# Design review: a nanobody against a bacterial clan AA aspartic protease

An arginine on a loop of the target, a bacterial clan AA aspartic protease, brings positive charge to a site otherwise rich in small and hydrophobic residues.

Target sequence: MISGFVSSHDEAIIELNVRGPGSRSLSVEAVIDTGFNRSLTLPHDQIEILGLEWRSRGQALLADGTVSVFDVYDATVDWNGEQRSLEIHEADSTPLVGMELIKGYELRIQVTEGGAVTLERLS

Starting nanobody: QVQLQESGGGLVQAGDSLRLSCAASGRTSSTYGSGWFRQAPGKEREFVAASVRTTKYADSVKGRFTISRNNAKNTVYLQMNSLKPEDTAVYYCVALDYLMYTRNGEYAYEIYWGQGTQVTVSS

Predicted complex (target, then binder):
């Protein structure tokens, strides 16, 4: 079971350990975002601190018809007592945990400041 | 991962019609949006049409081009009418996979590209 809390800004926060090459690691506070369909975003400075390996460059179509470019990196996270390999999408914002990473879990949020956030594995 | 293969390109004369087809395989579903881009010689790829929740067209093709889909065949079409020499390009089918809703109020869709098919319109 993974636990977190609802912040004073009404965001569901969890903390996770992200691992890079060698012994590099960083404890990250991330917002659970059910509107994000990948695993985890990190800002550029955290990607550099961890020395994450670049994997690919993706392209996204925006609502106005323009194309935006984003970079994808490889990382390992400590996830529910196990290490899990995943892709990091670079984004200049607060780290986000997406639906891909929480797939197979029940998410419970007591939506009030300081309320409990839990992720519990299904079956 | 989705794989896309275009067909139906060729050489036509100005004023003619042509229908492009795009067959999808691999990780395909009705949740992917569909679209078309094109690239004229010496130019960057440009947006032509997309169908996600709504249908959008580039101004240069509105009223002449129609995007459509046959879900039973996992196939996307681009009907191109009243073709002009400036429509000459390699046409790329795209699958559009929801990525995130941005904090700026925009939907972003990751683009998966097809192989491209040549359309040549002679005057």

Numbering is sequential along each chain. The binder's CDR3 meets the loop carrying that arginine, target R38, and runs alongside target Q59 to A63. All structures and outcomes here are computed from models of the interface, not measured. Each variant is compared with the baseline, the best design so far, and its edits carry forward only if it replaces that baseline.

## 1. T55->I/Y98->F/M100->A

In CDR3, Y98 hydrogen bonds to the target's G35 backbone and rests against G35 and N37, while M100 meets target F36. T55 in CDR2 has no lasting contact. Due to these edits, the predicted interaction is reinforced, and this variant becomes the baseline.

F98 stays against target N37 and makes a backbone hydrogen bond to R38, and A100 still reaches target F36. Binder Y101 settles onto target G35, R103 loses its salt bridge to target E11, and I55 remains uninvolved. Trimmed side chains may seat the loop better, but no edit can be credited alone.

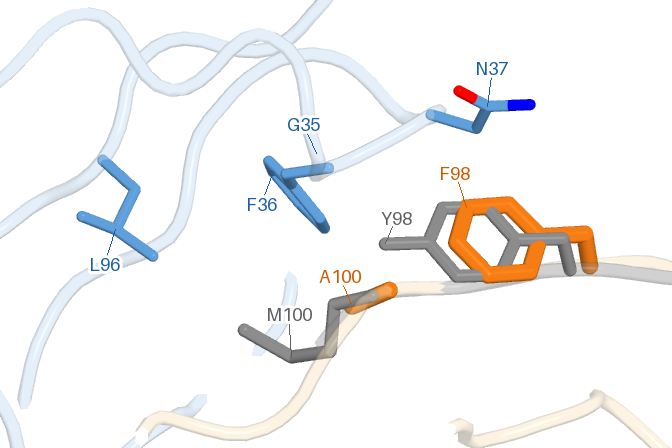
Y98->F/M100->A, with old side chains gray, new ones orange, and target G35, F36, N37 and L96 blue. Only one of the repeated predictions is pictured each time, with dashes for its possible hydrogen bonds; the text counts only contacts that most of the models share.

## 2. F98->Y/L99->A/Y107->F/E110->R

F98 and L99 engage target N37 and R38, Y107 bonds to the target's A63 backbone, and E110 forms a salt bridge with target R38. L99 and E110 also contact target F70. Following these edits, the nanobody is predicted to bind more weakly.

The pose shifts, and binder positions 99, 101 and 107 lose their backbone bonds. Y98 reaches target H89, while R110 keeps only target F70. Shrinking the leucine and reversing a charge beside the target's arginine are plausible causes.

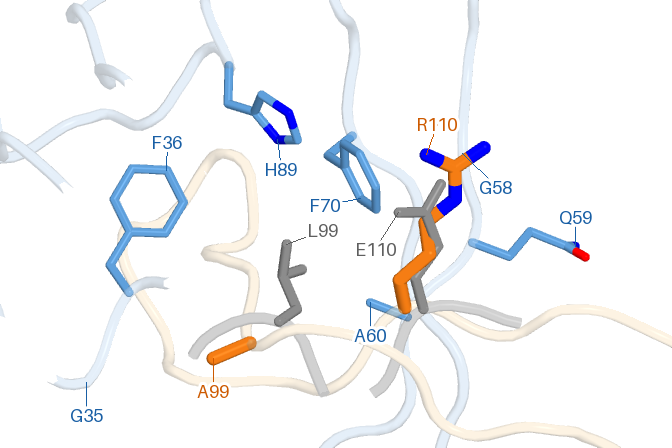
L99->A/E110->R near target G35, F36, F70 and H89.

## 3. L96->I/F98->Y/Y109->W/I111->V

Binder L96 touches target L61, and F98 touches target N37. Y109 and I111 pair with the target backbone at L61 and Q59, with I111 also nestled against target A60, L61 and V67. If these edits are applied, predicted binding falls sharply.

The model cannot place the binder reliably. Although conservative, the edits may together spoil a close fit along the target strand.

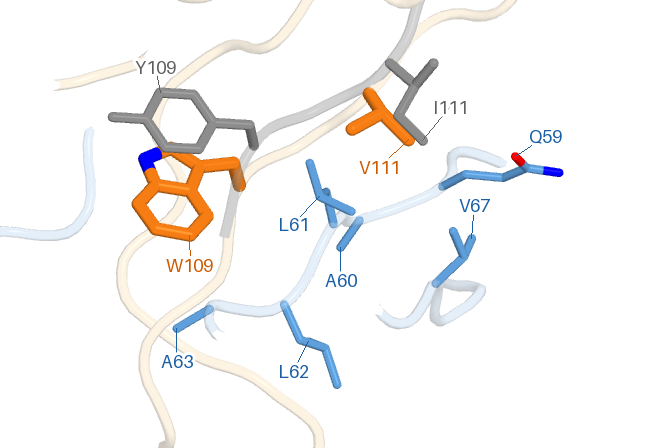
I111->V/Y109->W beside target Q59 to A63 and V67.

## 4. D97->N/F98->I/L99->I/I111->V

D97 forms a salt bridge with target R38, F98 and L99 engage the same loop, and I111 lies along the target strand. With these edits in place, modelled affinity is much worse.

No dependable complex emerges. Asparagine removes a charge, and beta-branched isoleucines may distort the binder's backbone beside target N37.

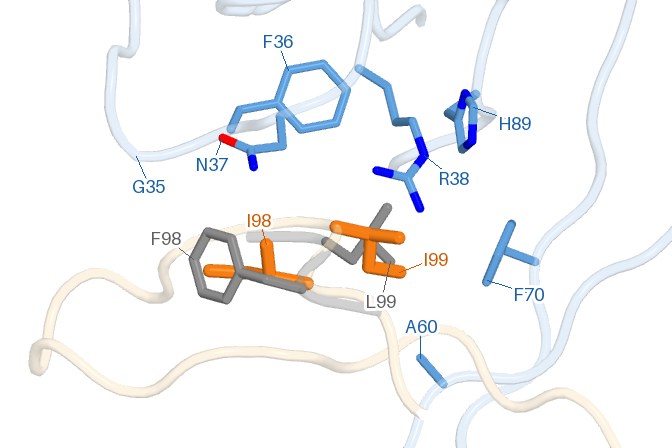
L99->I/F98->I laid onto the baseline pose, near target F36, N37, R38 and F70.

## 5. Y109->L/E110->K/I111->L/Y112->R

Y109 and I111 pair with the target strand, E110 bridges to target R38, and Y112 grazes that arginine. Due to these edits, the computed interaction is severely undermined.

The binding geometry becomes uncertain. Two new positive side chains near target R38 could repel it, although the leucines may also contribute.

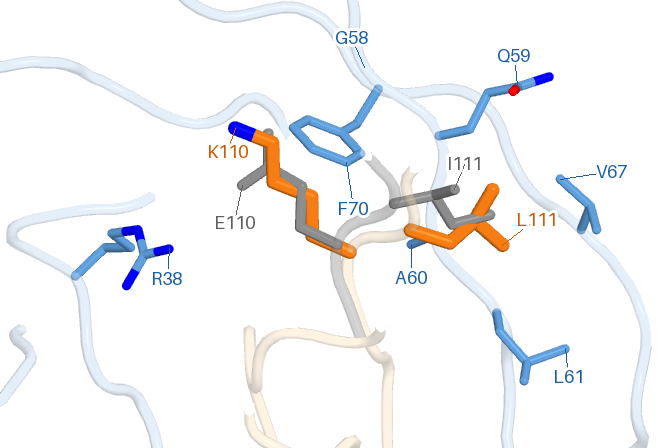
I111->L/E110->K near target R38, Q59, L61, V67 and F70.

## 6. Y109->F

Y109 shares a backbone hydrogen bond with target L61, and this edit removes only its hydroxyl. Following it, the nanobody is expected to bind more weakly.

F109 keeps that bond. The hydroxyl appears useful, but the contacts do not show why.

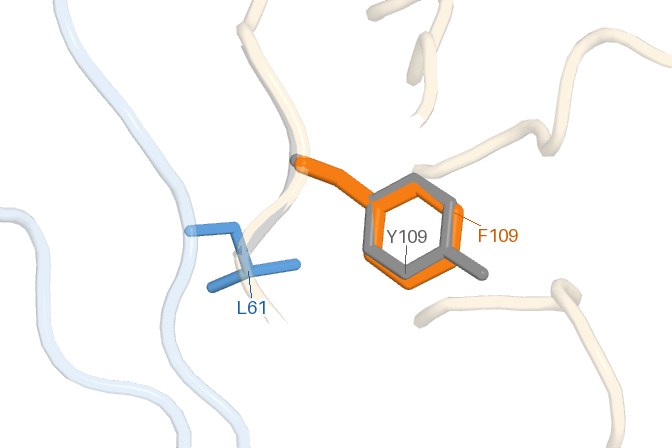
Y109->F beside target L61.

## 7. L99->G/A108->L/E110->L/Y112->K

L99 and E110 both contact target R38 and F70. A108 skims target L61 and L62, and Y112 skims target R38. If these edits are made, predicted binding drops steeply.

The binder finds no reliable placement. Glycine removes a hydrophobic side chain and L110 cannot form a salt bridge, so the hold on target R38 probably suffers twice.

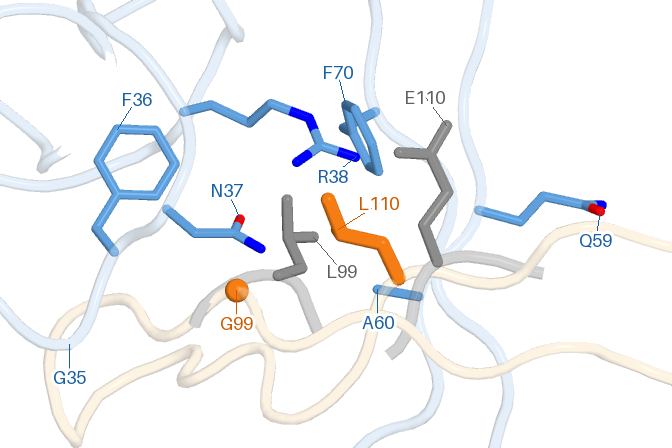
E110->L/L99->G near target N37, R38 and F70.

## 8. F98->Y/L99->M/E106->G/E110->D

F98, L99 and E110 gather around target R38, while E106 rests on target A63. With these edits entered, computed affinity is far lower.

The complex is too uncertain to read contacts from. Aspartate keeps the charge with less reach, and glycine may loosen CDR3, but neither effect is isolated.

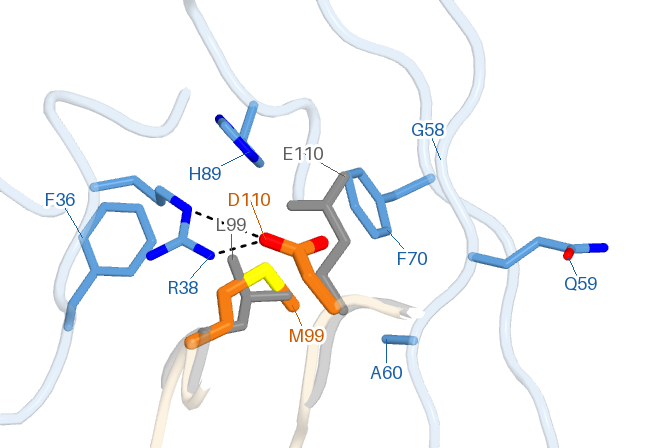
L99->M/E110->D near target F36, R38, F70 and H89.

## 9. R53->V

R53 in CDR2 makes no persistent contact with the target. Due to this edit, the predicted interaction is greatly weakened.

V53 makes none either, so the contacts offer no explanation. The arginine might support the binder's own loop structure.

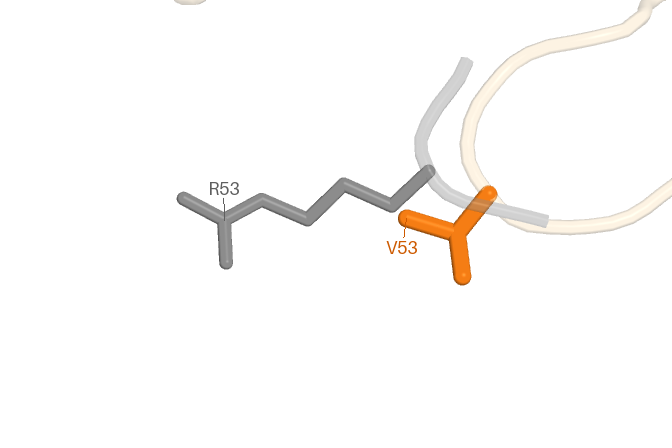
R53->V, with no target residue close enough to draw.

## 10. L96->F/D97->K/I111->F

Binder L96 and I111 both lean on target L61, and D97 pairs with target R38. Following these edits, the nanobody is predicted to bind far more weakly.

No trustworthy arrangement results. Lysine probably repels the target's arginine, and two phenyl rings may crowd target L61.

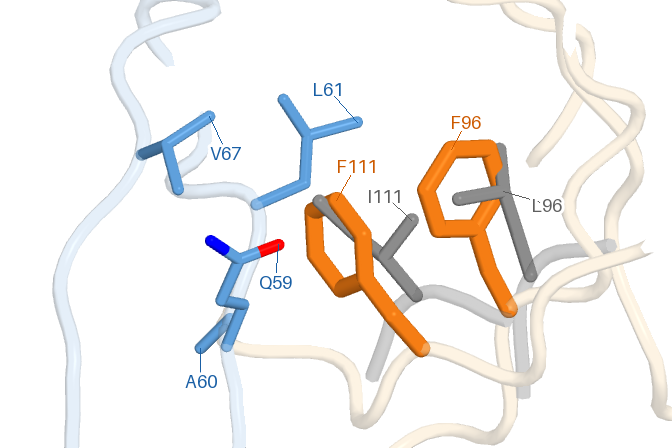
I111->F/L96->F beside target Q59, A60, L61 and V67.

## 11. Y107->F/Y109->G/I111->F

These three binder residues bond to the target backbone at A63, L61 and Q59, respectively. If the edits are applied, modelled binding goes down markedly.

The binder's position is unresolved. Flexibility at 109 and bulk at 111 could both disturb the strand pairing.

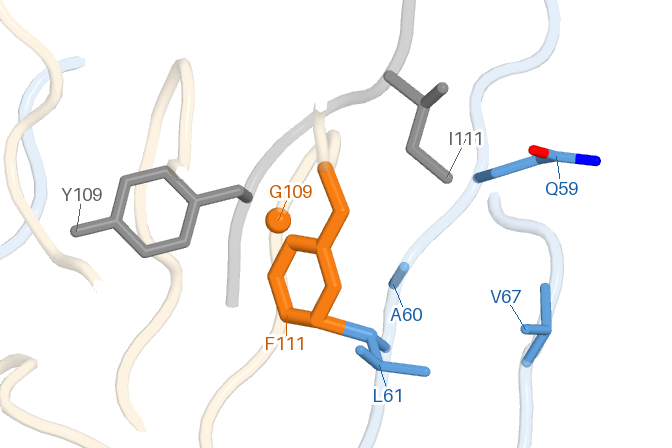
I111->F/Y109->G beside target Q59, A60, L61 and V67.

## 12. Y107->R

Y107 shares a backbone hydrogen bond with target A63. With this edit alone, predicted affinity is much worse.

R107 loses the bond and only brushes target L61 to A63. Binder F98 and L99 give up contacts with target N37 and gain target F36 and H89, respectively, while D97 bonds to target N37. In this baseline, the edit seems to unsettle the rest of CDR3.

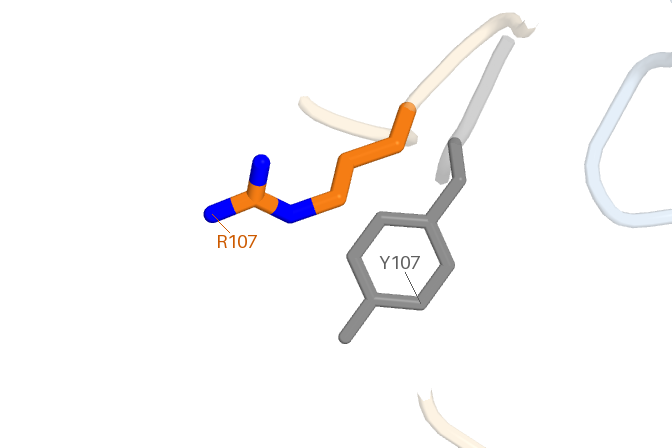
Y107->R, with the old binder laid onto the new pose and no target residue close enough to draw.

## 13. T31->E/V52->T/T102->L/Y107->R

T31 in CDR1, V52 in CDR2 and T102 in CDR3 lack stable target contacts, while Y107 bonds to target A63. Due to these edits, the modelled interaction is reinforced, giving a new baseline.

L102 lightly meets target L62, R107 grazes target L61 and A63, and E31 and T52 remain uninvolved. Since Y107->R alone is unfavorable, one or more of its companions apparently compensates. These faint contacts do not reveal how.

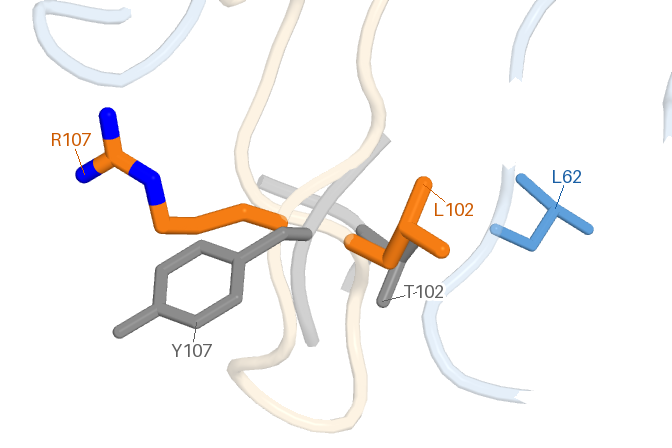
Y107->R/T102->L with target L62.

## 14. D97->E

D97 forms a salt bridge with target R38. Following this edit, the nanobody is expected to bind less strongly.

E97 retains the bridge, so charge alone is not enough. Its extra methylene may impose a less comfortable geometry.

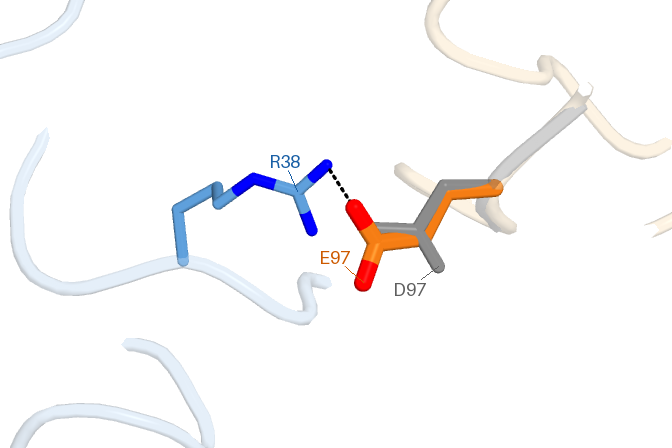
D97->E beside target R38.

## 15. Y101->F/R107->P/I111->H

Y101 bonds to and rests on target G35, R107 skims target L61 and A63, and I111 lies against target Q59 to L61 and V67. If these edits are applied, predicted binding falls substantially.

The model yields no credible complex. Proline restricts the backbone, and polar histidine likely suits the hydrophobic patch poorly.

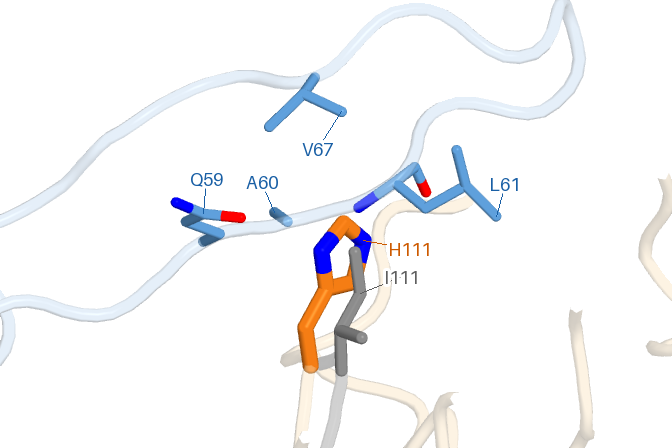
I111->H beside target Q59, A60, L61 and V67.

## 16. E106->S

E106 rests against target A63. With serine in its place, predicted affinity improves, and this variant becomes the baseline.

S106 has only a glancing contact with target A63. In the starting design E106 lies near target D64, so relief of charge repulsion is plausible, though that proximity is not evident in later baselines.

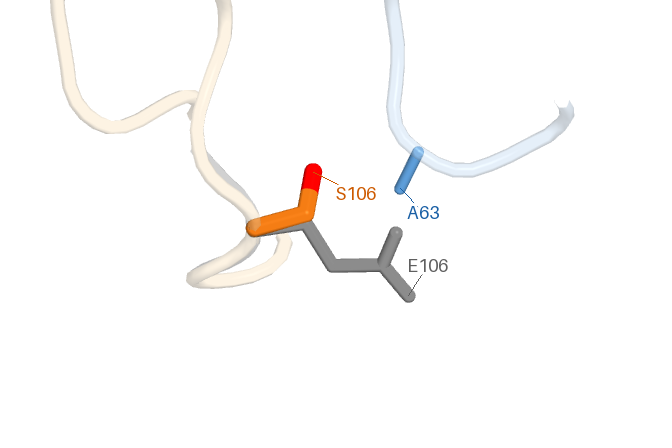
E106->S beside target A63.

## 17. Y109->A

Y109 pairs through its backbone with target L61. Due to this edit, the computed interaction is badly undermined.

The binder can no longer be placed with confidence. Alanine could make the same backbone bond, which suggests that the tyrosine side chain holds CDR3 in shape for pairing.

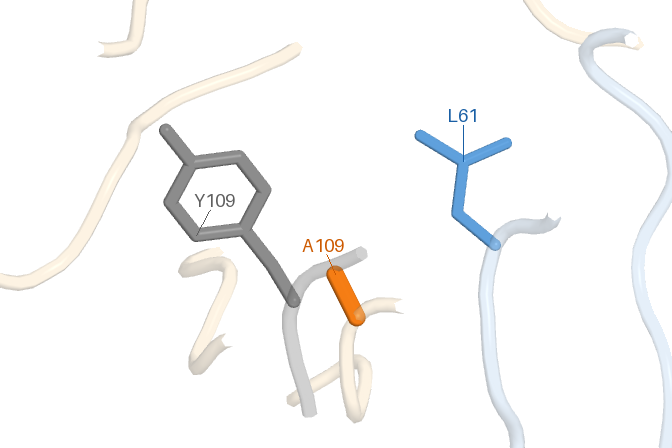
Y109->A beside target L61.

## 18. L99->M/L102->F/S106->T/Y109->L

L99 engages target N37, R38 and F70, and Y109 bonds to target L61. L102 and S106 brush target L62 and A63, respectively. Following these edits, the nanobody is predicted to bind much more weakly.

M99 keeps only target F70, F102 and T106 lose their light contacts, and framework F47 leaves target G65. L109 retains its backbone bond. The looser hold on the target loop and the missing tyrosine probably both contribute.

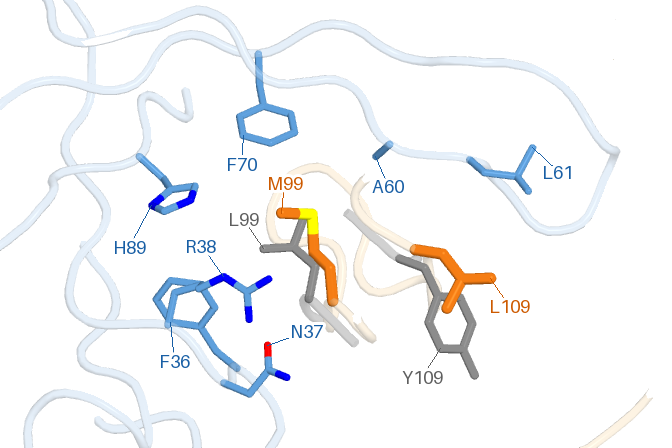
L99->M/Y109->L near target N37, R38, L61 and F70.

## The resulting design and what the target favors

Variant 16 is the best overall, with predicted binding far better than the start. It carries T31->E/V52->T/T55->I/Y98->F/M100->A/T102->L/E106->S/Y107->R.

Final nanobody: QVQLQESGGGLVQAGDSLRLSCAASGRTSSEYGSGWFRQAPGKEREFVAASTRTIKYADSVKGRFTISRNNAKNTVYLQMNSLKPEDTAVYYCVALDFLAYLRNGSRAYEIYWGQGTQVTVSS

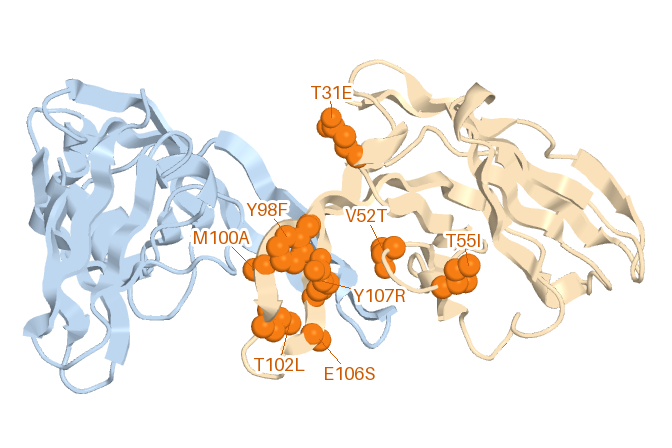
The final complex, with the target pale blue, the binder pale orange, and side chains that differ from the start as orange spheres.

The predictions favor a CDR3 that pairs backbone to backbone in two places: L99 and Y101 with target N37 and G35, and Y109 and I111 with target L61 and Q59. Target R38 takes two acidic partners, D97 and E110, with aspartate preferred over glutamate at 97. Medium aliphatic side chains at binder 96, 99 and 111 cover target L61, F70 and V67, supported by framework F37, F47 and W113. Evidence for those three aliphatic positions and for E110 comes only from combined edits.

Single edits favor tyrosine at binder 109, serine over glutamate at 106, and arginine over valine at 53. F98 and A100 are favored as part of a group, and R107 is tolerated alongside its companion edits but not alone. The models argue against positive charge near target R38, ring side chains at binder 111, and stripping the side chain from binder 99 or 109.